Researcher: The target is an acylphosphatase from Pseudomonadota, with this sequence: MSTIVRQVTVQGRVQGVGYRAFVEYQAMKLDLEGWVRNRRDGSVEALFAGPAEAVAEIIARCRRGPSSARVTKLDEQPGSVDALDLRRPGERFSTLPTL

The starting minibinder has this sequence: QTIEELLRILTPEQRAEARAIIDGFFDGVLRKLDLSPVLQEYVRMVKNDLKDDLAEDPGMTKLEFIQSYNDMRGHLFGFIEIEQPEQAAKARAQ

The two are predicted to dock like this:
């Protein structure tokens, strides 16, 4: 068994700079399930589900971010499989509305 | 444009202009470049993210829009340069 679920919260200059699109693209390249969304406090929140190595890799990419972003903090915690139900129907990885 | 104007919150007319600028640029990229299907989807995601930011921030100033628009364009072309460098070169020639 190699599937894990992790949730991250990313702080810094991460909204309005293509960060969500970057995350969704990386998830697609790594064949991960999950979602990403802006939070009204200025952070970006994401959930990743898949093989442990791929989840670790996307989190490392999130720490670097696209060149237009500046990540100052990334908090990582265990995620719930139930949280995958927030995805839009038929999508393996979704961009969700700002919460 | 004056500094005072740049720091003002976008008017409804300016928001309509901003939406048209976003549509024109990103739809133009999709029409003019021969991008892979995955990269076409990425362009649409960046376009939608920028439009959502505009719609969800009633206090957005003109300067903030210009900065975000330029940052997202720069991000997109940097990404195209990595994935399909010949298309990035084509875009620069235009």
């Amino acid at each position: 068994m190699s599937t894990i679920v992790r949730q991250v919260t990313v702080q810094g200059r991460v909204q309005g700079v293509g960060y969500r699109a970057f995350v969704e693209y990386q998830a697609m390249k790594l064949d991960l399930e999950g979602w990403v969304r802006n939070r009204r406090d200025g952070s970006v929140e994401a959930l990743f589900a898949g093989p442990a190595e791929a989840v670790a890799e996307i989190i490392a990419r999130c720490r670097r971010g696209p060149s237009s972003a500046r990540v100052t903090k990334l908090d990582e915690q265990p995620g719930s499989v139930d949280a995958l139900d927030l995805r839009r129907p038929g999508e393996r990885f979704s961009t969700l509305p700002t919460l | 444009q004056t500094i005072e104007e740049l720091l003002r919150i976008l008017t409804p007319e300016q928001r309509a202009e901003a939406r048209a600028i976003i549509d024109g640029f990103f739809d133009g990229v999709l029409r003019k470049l021969d991008l892979s299907p995955v990269l076409q989807e990425y362009v649409r995601m960046v376009k939608n993210d920028l439009k959502d930011d505009l719609a969800e921030d009633p206090g957005m100033t003109k300067l903030e829009f210009i900065q975000s628009y330029n940052d997202m364009r720069g991000h997109l072309f940097g990404f195209i340069e990595i994935e399909q460098p010949e298309q990035a070169a084509k875009a620069r020639a235009q």

Modeller: All structures and changes in binding discussed here are computed predictions, not laboratory measurements.

Researcher: The first step is Asp49→Tyr, in helix 3 of the binder. What happens?

Modeller: It is predicted to be severely damaging. Asp49 lies against the target's Arg20 and hydrogen-bonds to the backbone of neighbouring Ala21. With tyrosine, the calculation finds no reliable placement for the binder, so there are no new contacts to interpret. A bulky ring probably cannot replace a small carboxylate so close to the target's main chain. The starting design remains the baseline.

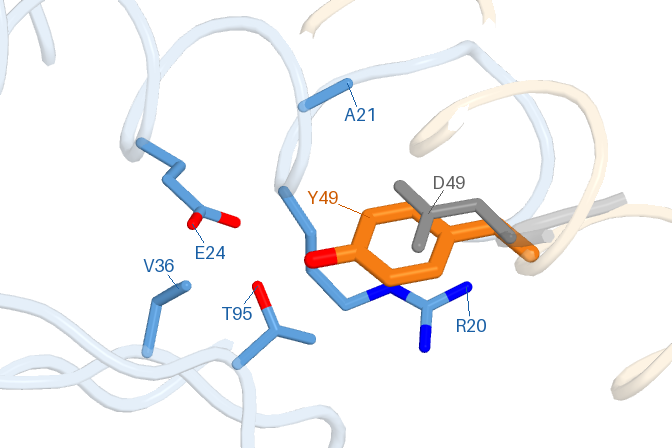
Asp49→Tyr laid onto the earlier design's pose, with the old side chain gray, the new one orange and target residues, including Arg20 and Ala21, blue. In every panel, a dashed line is a polar contact in that particular model; the text follows the consensus of the predictions, so the two can differ.

Researcher: What about His75→Thr, in helix 4?

Modeller: That variant is predicted to bind much more tightly and becomes the baseline. Histidine rests on the target's Pro66, whereas threonine only grazes the loop from Pro66 to Ser68. Elsewhere, binder Asp71 now packs against target Ser68, and binder Phe79 against target Phe22. The smaller side chain may let helix 4 settle closer, so that its neighbours fit better.

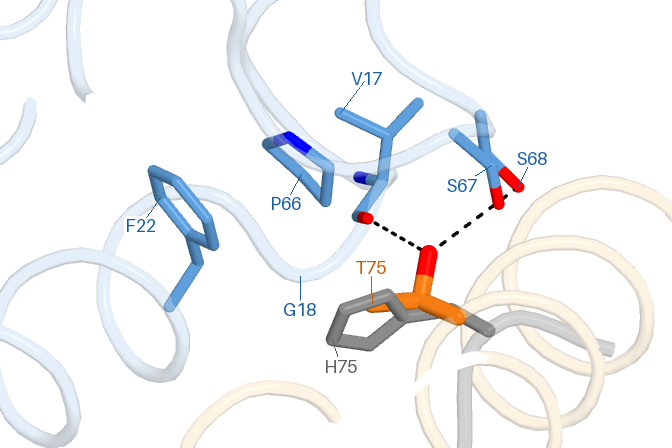
His75→Thr with target Val17, Gly18, Phe22 and Pro66 to Ser68.

Researcher: With Thr75 in place, how does Met72→Ala fare in the same helix?

Modeller: It is strongly disfavored by the calculation, so Met72 stays. Methionine lies across the target loop of Gly16, Val17 and Gly18, while alanine makes no lasting contact. Binder Met45 also loses its packing against target Tyr25. Glycines leave the backbone exposed, and a long, flexible, nonpolar side chain can probably cover that surface where a methyl group falls short.

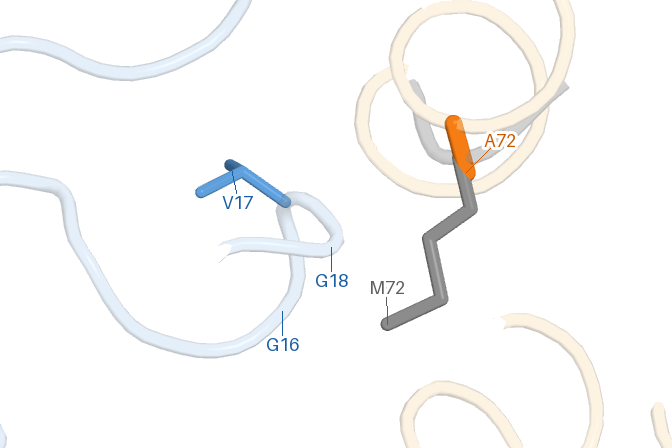
Met72→Ala beside target Gly16, Val17 and Gly18.

Researcher: And its neighbour on the helix, with Asp71→Ser?

Modeller: This is predicted to be tolerated, with no real change. Serine gives up the salt bridge to target Arg13, but keeps the backbone hydrogen bond to target Ser68 and packs against target Val17. Binder Glu56 also gains a hydrogen bond to the backbone of target Thr98. Either the salt bridge contributes little or the new contacts offset its loss. The baseline keeps Asp71.

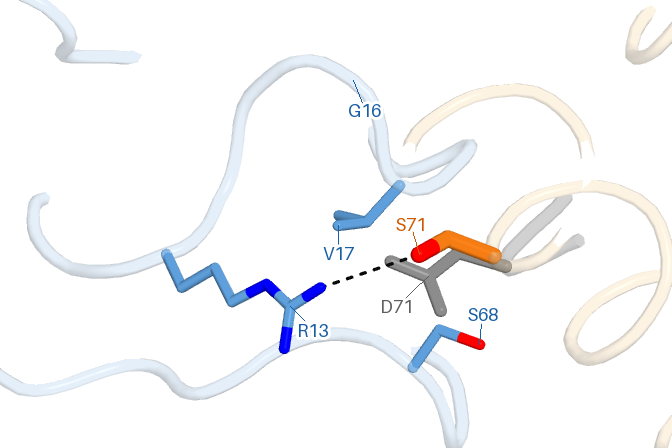
Asp71→Ser among target Arg13, Val17 and Ser68.

Researcher: Back in helix 3, what does Met45→Asn do?

Modeller: Predicted binding is about the same, and the substitution is not carried forward. Methionine touches Ala21, Glu24, Tyr25 and Met28 along the target's helix, while the shorter, polar asparagine just brushes the first two. Binder Asp49 also loses some contacts, including its salt bridge to target Arg20. The contacts do not explain why these losses cost so little.

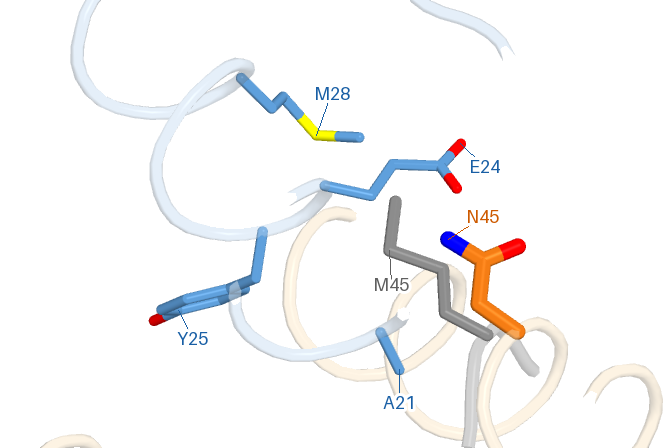
Met45→Asn facing target Ala21, Glu24, Tyr25 and Met28.

Researcher: How about Asp49→Lys, a turn further along?

Modeller: It is predicted to diminish binding sharply. In the baseline, Asp49 forms a salt bridge with target Arg20 and a hydrogen bond to the backbone of target Ala21. The lysine variant has no trustworthy docked arrangement. Repulsion from the arginine may contribute, but neutral tyrosine also fares badly, which points to the loss of the short carboxylate as the shared problem. Asp49 stays.

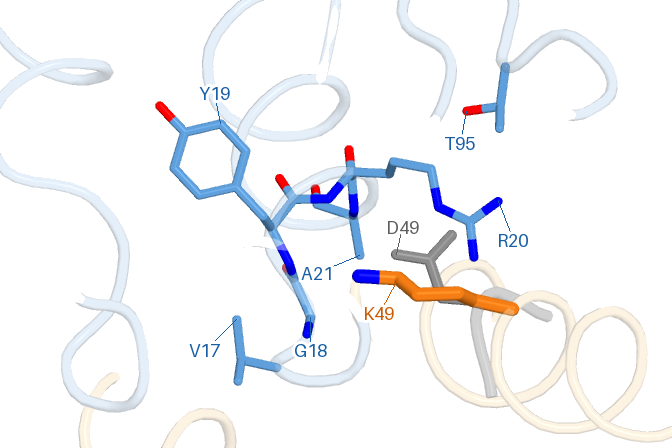
Asp49→Lys laid onto the earlier design's pose, near target Gly18, Arg20 and Ala21.

Researcher: What comes of Asp71→Phe, in helix 4?

Modeller: This variant is predicted to bind more weakly and is set aside. The ring packs against the target's Arg13, Val17 and Ser68, and the backbone hydrogen bond survives, but the salt bridge is gone. Serine loses that bridge without penalty, so the likelier cause is the ring's bulk between the target's loops.

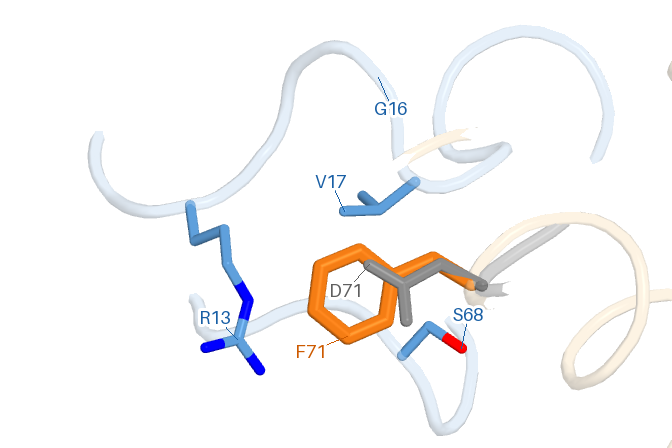
Asp71→Phe with target Arg13, Val17 and Ser68.

Researcher: Further down helix 4, what is the effect of Phe79→Val?

Modeller: It is predicted to be advantageous, and Val79 joins Thr75 in the baseline. Phenylalanine contacts the target's Phe22 and Tyr25, while valine here keeps only Tyr25. However, binder Glu83 gains a hydrogen bond to that tyrosine. A compact side chain may leave room for the next turn of the helix to approach the target.

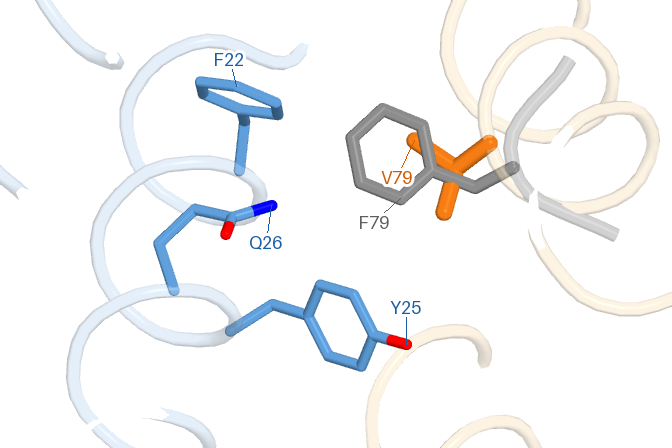
Phe79→Val opposite target Phe22, Tyr25 and Gln26.

Researcher: On that baseline, how does Asp71→Ala compare?

Modeller: It is predicted to be neutral, so Asp71 is retained. Alanine loses the salt bridge to target Arg13, yet still touches target Val17 and keeps the backbone hydrogen bond to target Ser68. Taken with serine and phenylalanine, this suggests that modest size matters more than charge here.

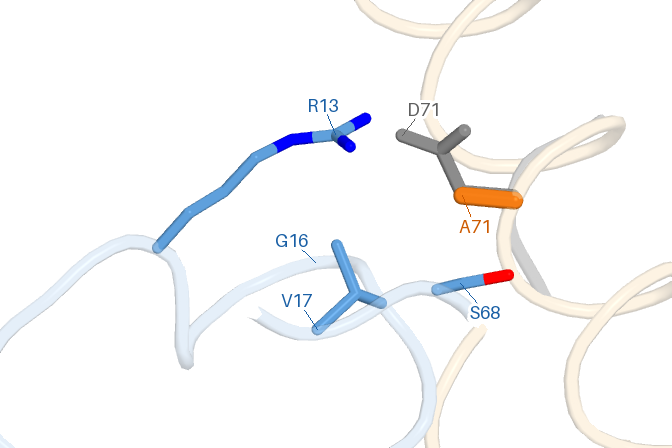
Asp71→Ala near target Arg13, Val17 and Ser68.

Researcher: What about Glu83→Phe, also in helix 4?

Modeller: The calculation disfavors it heavily, and Glu83 stays. Glutamate hydrogen-bonds to the target's Tyr25 and forms a salt bridge with its Lys29. Phenylalanine can do neither and only skims both residues. That light nonpolar contact apparently cannot make up for the polar interactions.

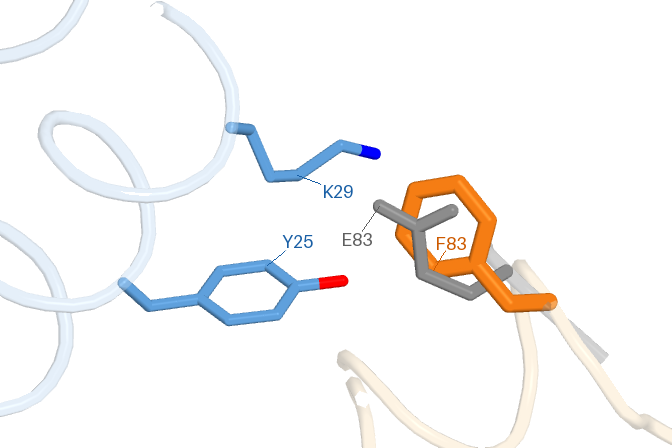
Glu83→Phe beside target Tyr25 and Lys29.

Researcher: How does Glu56→Met do, in helix 3?

Modeller: It is predicted to diminish binding and is not kept. Glutamate hydrogen-bonds to Thr98, near the target's C-terminus, whereas methionine finds no stable partner. Binder Asp49 also loses its backbone hydrogen bond with target Arg20 and its packing against target Ala21. The link to Thr98 may help hold this part of the helix in position.

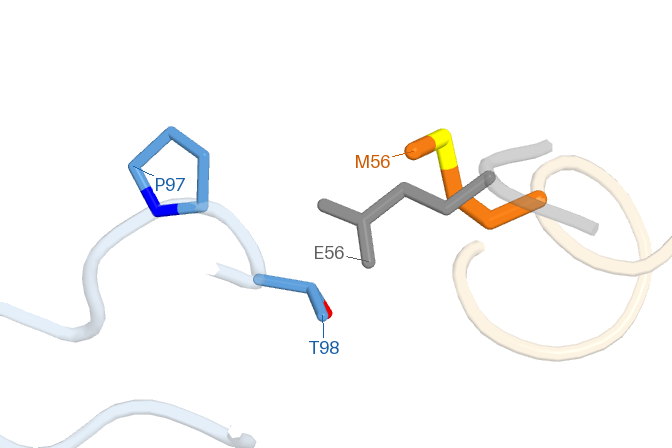
Glu56→Met near target Pro97 and Thr98.

Researcher: And Glu56→Tyr at the same position?

Modeller: It is also predicted to bind more weakly, leaving Glu56 in the baseline. Tyrosine has a hydroxyl that could form a hydrogen bond, but it makes no persistent contact with the target. Both replacements lose the bond to target Thr98, suggesting that the reach and geometry of glutamate suit this spot.

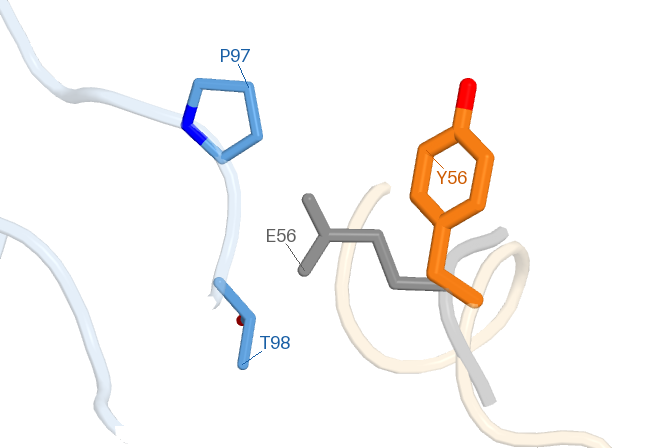
Glu56→Tyr with target Pro97 and Thr98.

Researcher: Returning to helix 4, what does Glu83→Asp give?

Modeller: It is predicted to be tolerated, with neither gain nor loss, so the baseline stands. Although shorter, aspartate preserves the hydrogen bond to target Tyr25 and the salt bridge to target Lys29, and it packs against the tyrosine too. The carboxylate seems to matter more than the length of the chain carrying it.

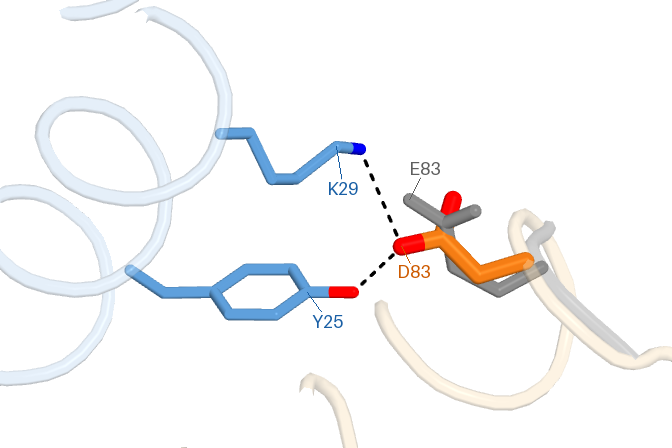
Glu83→Asp facing target Tyr25 and Lys29.

Researcher: What happens with Glu41→Met, in helix 3?

Modeller: Computed binding is essentially unchanged, and Glu41 remains. Both side chains lean against the target's Met28. Making this contact more hydrophobic brings no evident benefit, as might be expected at the rim of an interface.

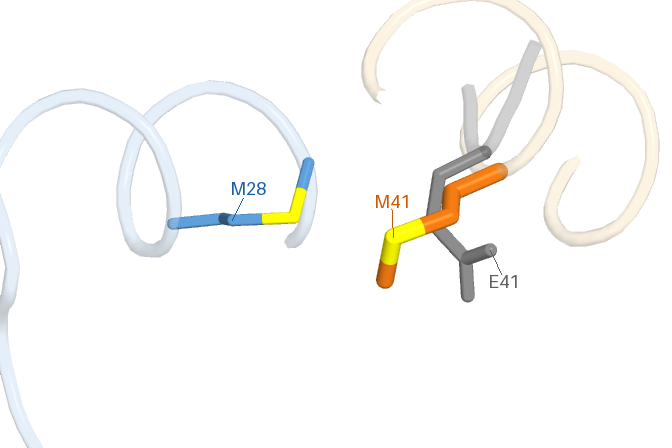
Glu41→Met next to target Met28.

Researcher: And methionine in helix 4, with Glu83→Met?

Modeller: That is predicted to be highly damaging and is dropped. Methionine is flexible and close to glutamate in length, yet it makes only glancing contact with the target's Tyr25 and Lys29, without the hydrogen bond or salt bridge. Both nonpolar replacements fare poorly while aspartate is tolerated, which supports a preference for an acidic group here.

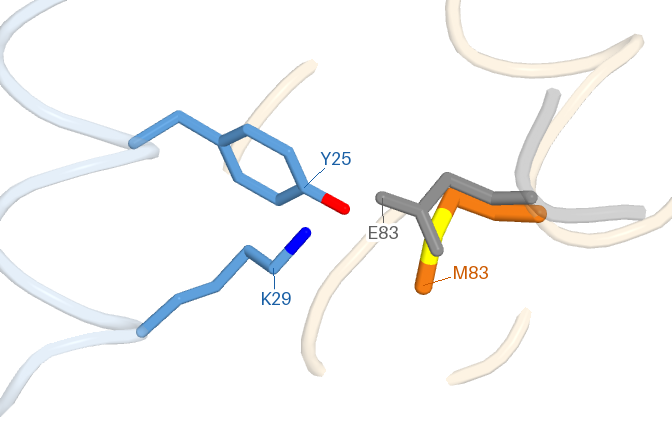
Glu83→Met with target Tyr25 and Lys29.

Researcher: How does Glu41→Asp turn out?

Modeller: It is neither favored nor disfavored by the calculation, so Glu41 stays. Aspartate keeps the charge but hardly reaches target Met28, against which glutamate packs. This contact therefore appears to contribute little.

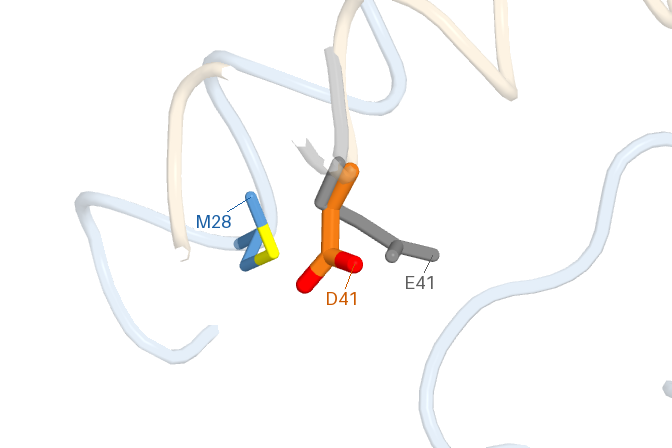
Glu41→Asp beside target Met28.

Researcher: A turn earlier in helix 3, what about Val38→Asp?

Modeller: It is predicted to boost binding, and Asp38 enters the baseline. Valine touches only the target's Tyr25. Aspartate keeps that contact, adds Met28 and Lys29, and forms a salt bridge with the lysine. Binder Tyr42 gains packing against target Phe22, while binder Asp49 and Glu56 gain hydrogen bonds to the backbones of target Arg20 and Thr98, respectively.

In exchange, binder Glu83 loses its salt bridge to Lys29, and binder Thr75 loses a hydrogen bond to target Ser68. Pairing the lysine with helix 3 may seat that whole helix better, outweighing the losses on helix 4.

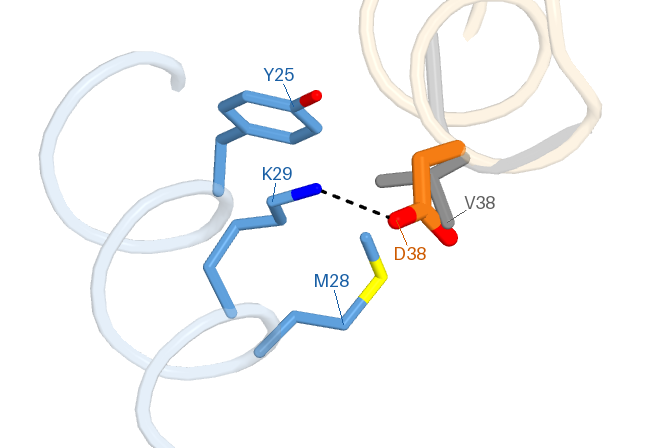
Val38→Asp among target Tyr25, Met28 and Lys29.

Researcher: With Asp38 now nearby, what does Glu41→Asp do?

Modeller: It is again predicted to be tolerated without improving anything, and the baseline keeps glutamate. In this setting, either acid makes only faint contact with target Met28, so shortening the side chain has little to disturb.

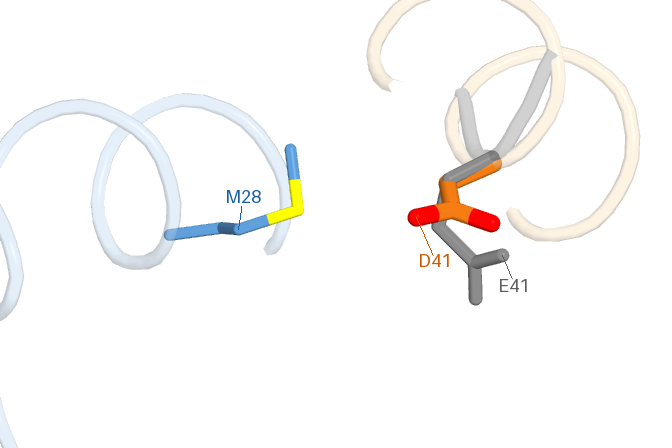
Glu41→Asp in the Asp38 design, near target Met28.

Researcher: What is the result of Val79→Gln, in helix 4?

Modeller: It is predicted to bind about as well as the baseline, which keeps Val79. Valine now contacts both Phe22 and Tyr25 of the target. Glutamine retains only Tyr25, and binder Leu39 loses its contact with that residue. The position evidently accepts a polar side chain, so valine's advantage over phenylalanine may come from removing the bulky ring.

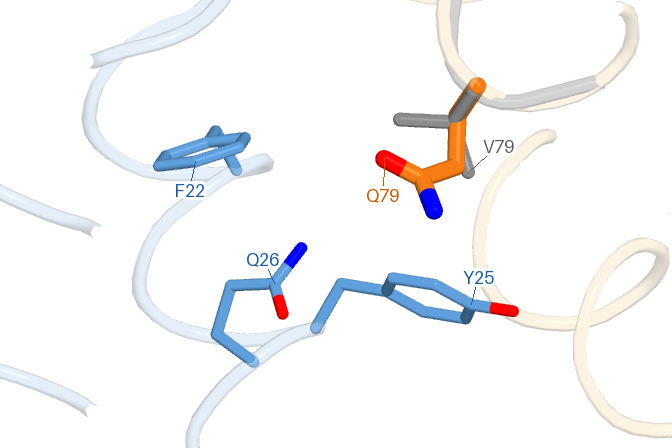
Val79→Gln opposite target Phe22, Tyr25 and Gln26.

Researcher: Which design ranks best overall?

Modeller: The one combining His75→Thr, Phe79→Val and Val38→Asp. It is predicted to bind far more tightly than the starting design, and its interface is modelled with confidence. Its sequence is: QTIEELLRILTPEQRAEARAIIDGFFDGVLRKLDLSPDLQEYVRMVKNDLKDDLAEDPGMTKLEFIQSYNDMRGTLFGVIEIEQPEQAAKARAQ

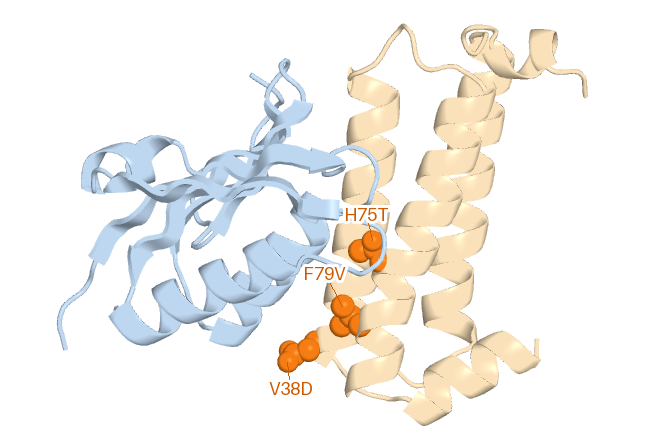
The whole final complex, with the target pale blue, the binder pale orange and the side chains from Val38→Asp, His75→Thr and Phe79→Val as orange spheres.

Researcher: So what does this target want from a binder?

Modeller: The predictions favor two helices presenting acidic groups around a nonpolar centre. On binder helix 3, Asp49 meets the target's Arg20 and adjoining backbone, Glu56 reaches target Thr98, and Asp38 pairs with target Lys29. Binder Tyr42 lies against the target's helix and binder Asp53 pairs with Arg20, though no substitution tests either.

On helix 4, they favor a long nonpolar Met72 over the target's Gly16 to Gly18 loop, a small Thr75 beside it, something less bulky than phenylalanine at 79, and an acid at 83 facing target Tyr25. Binder positions 41 and 45 accept the replacements tried, and 71 accepts small ones.

The changes to avoid in the binder, according to the predictions, are a ring or positive charge at 49, trimming 72 to alanine, nonpolar residues at 83, methionine or tyrosine at 56, and a bulky ring at 71.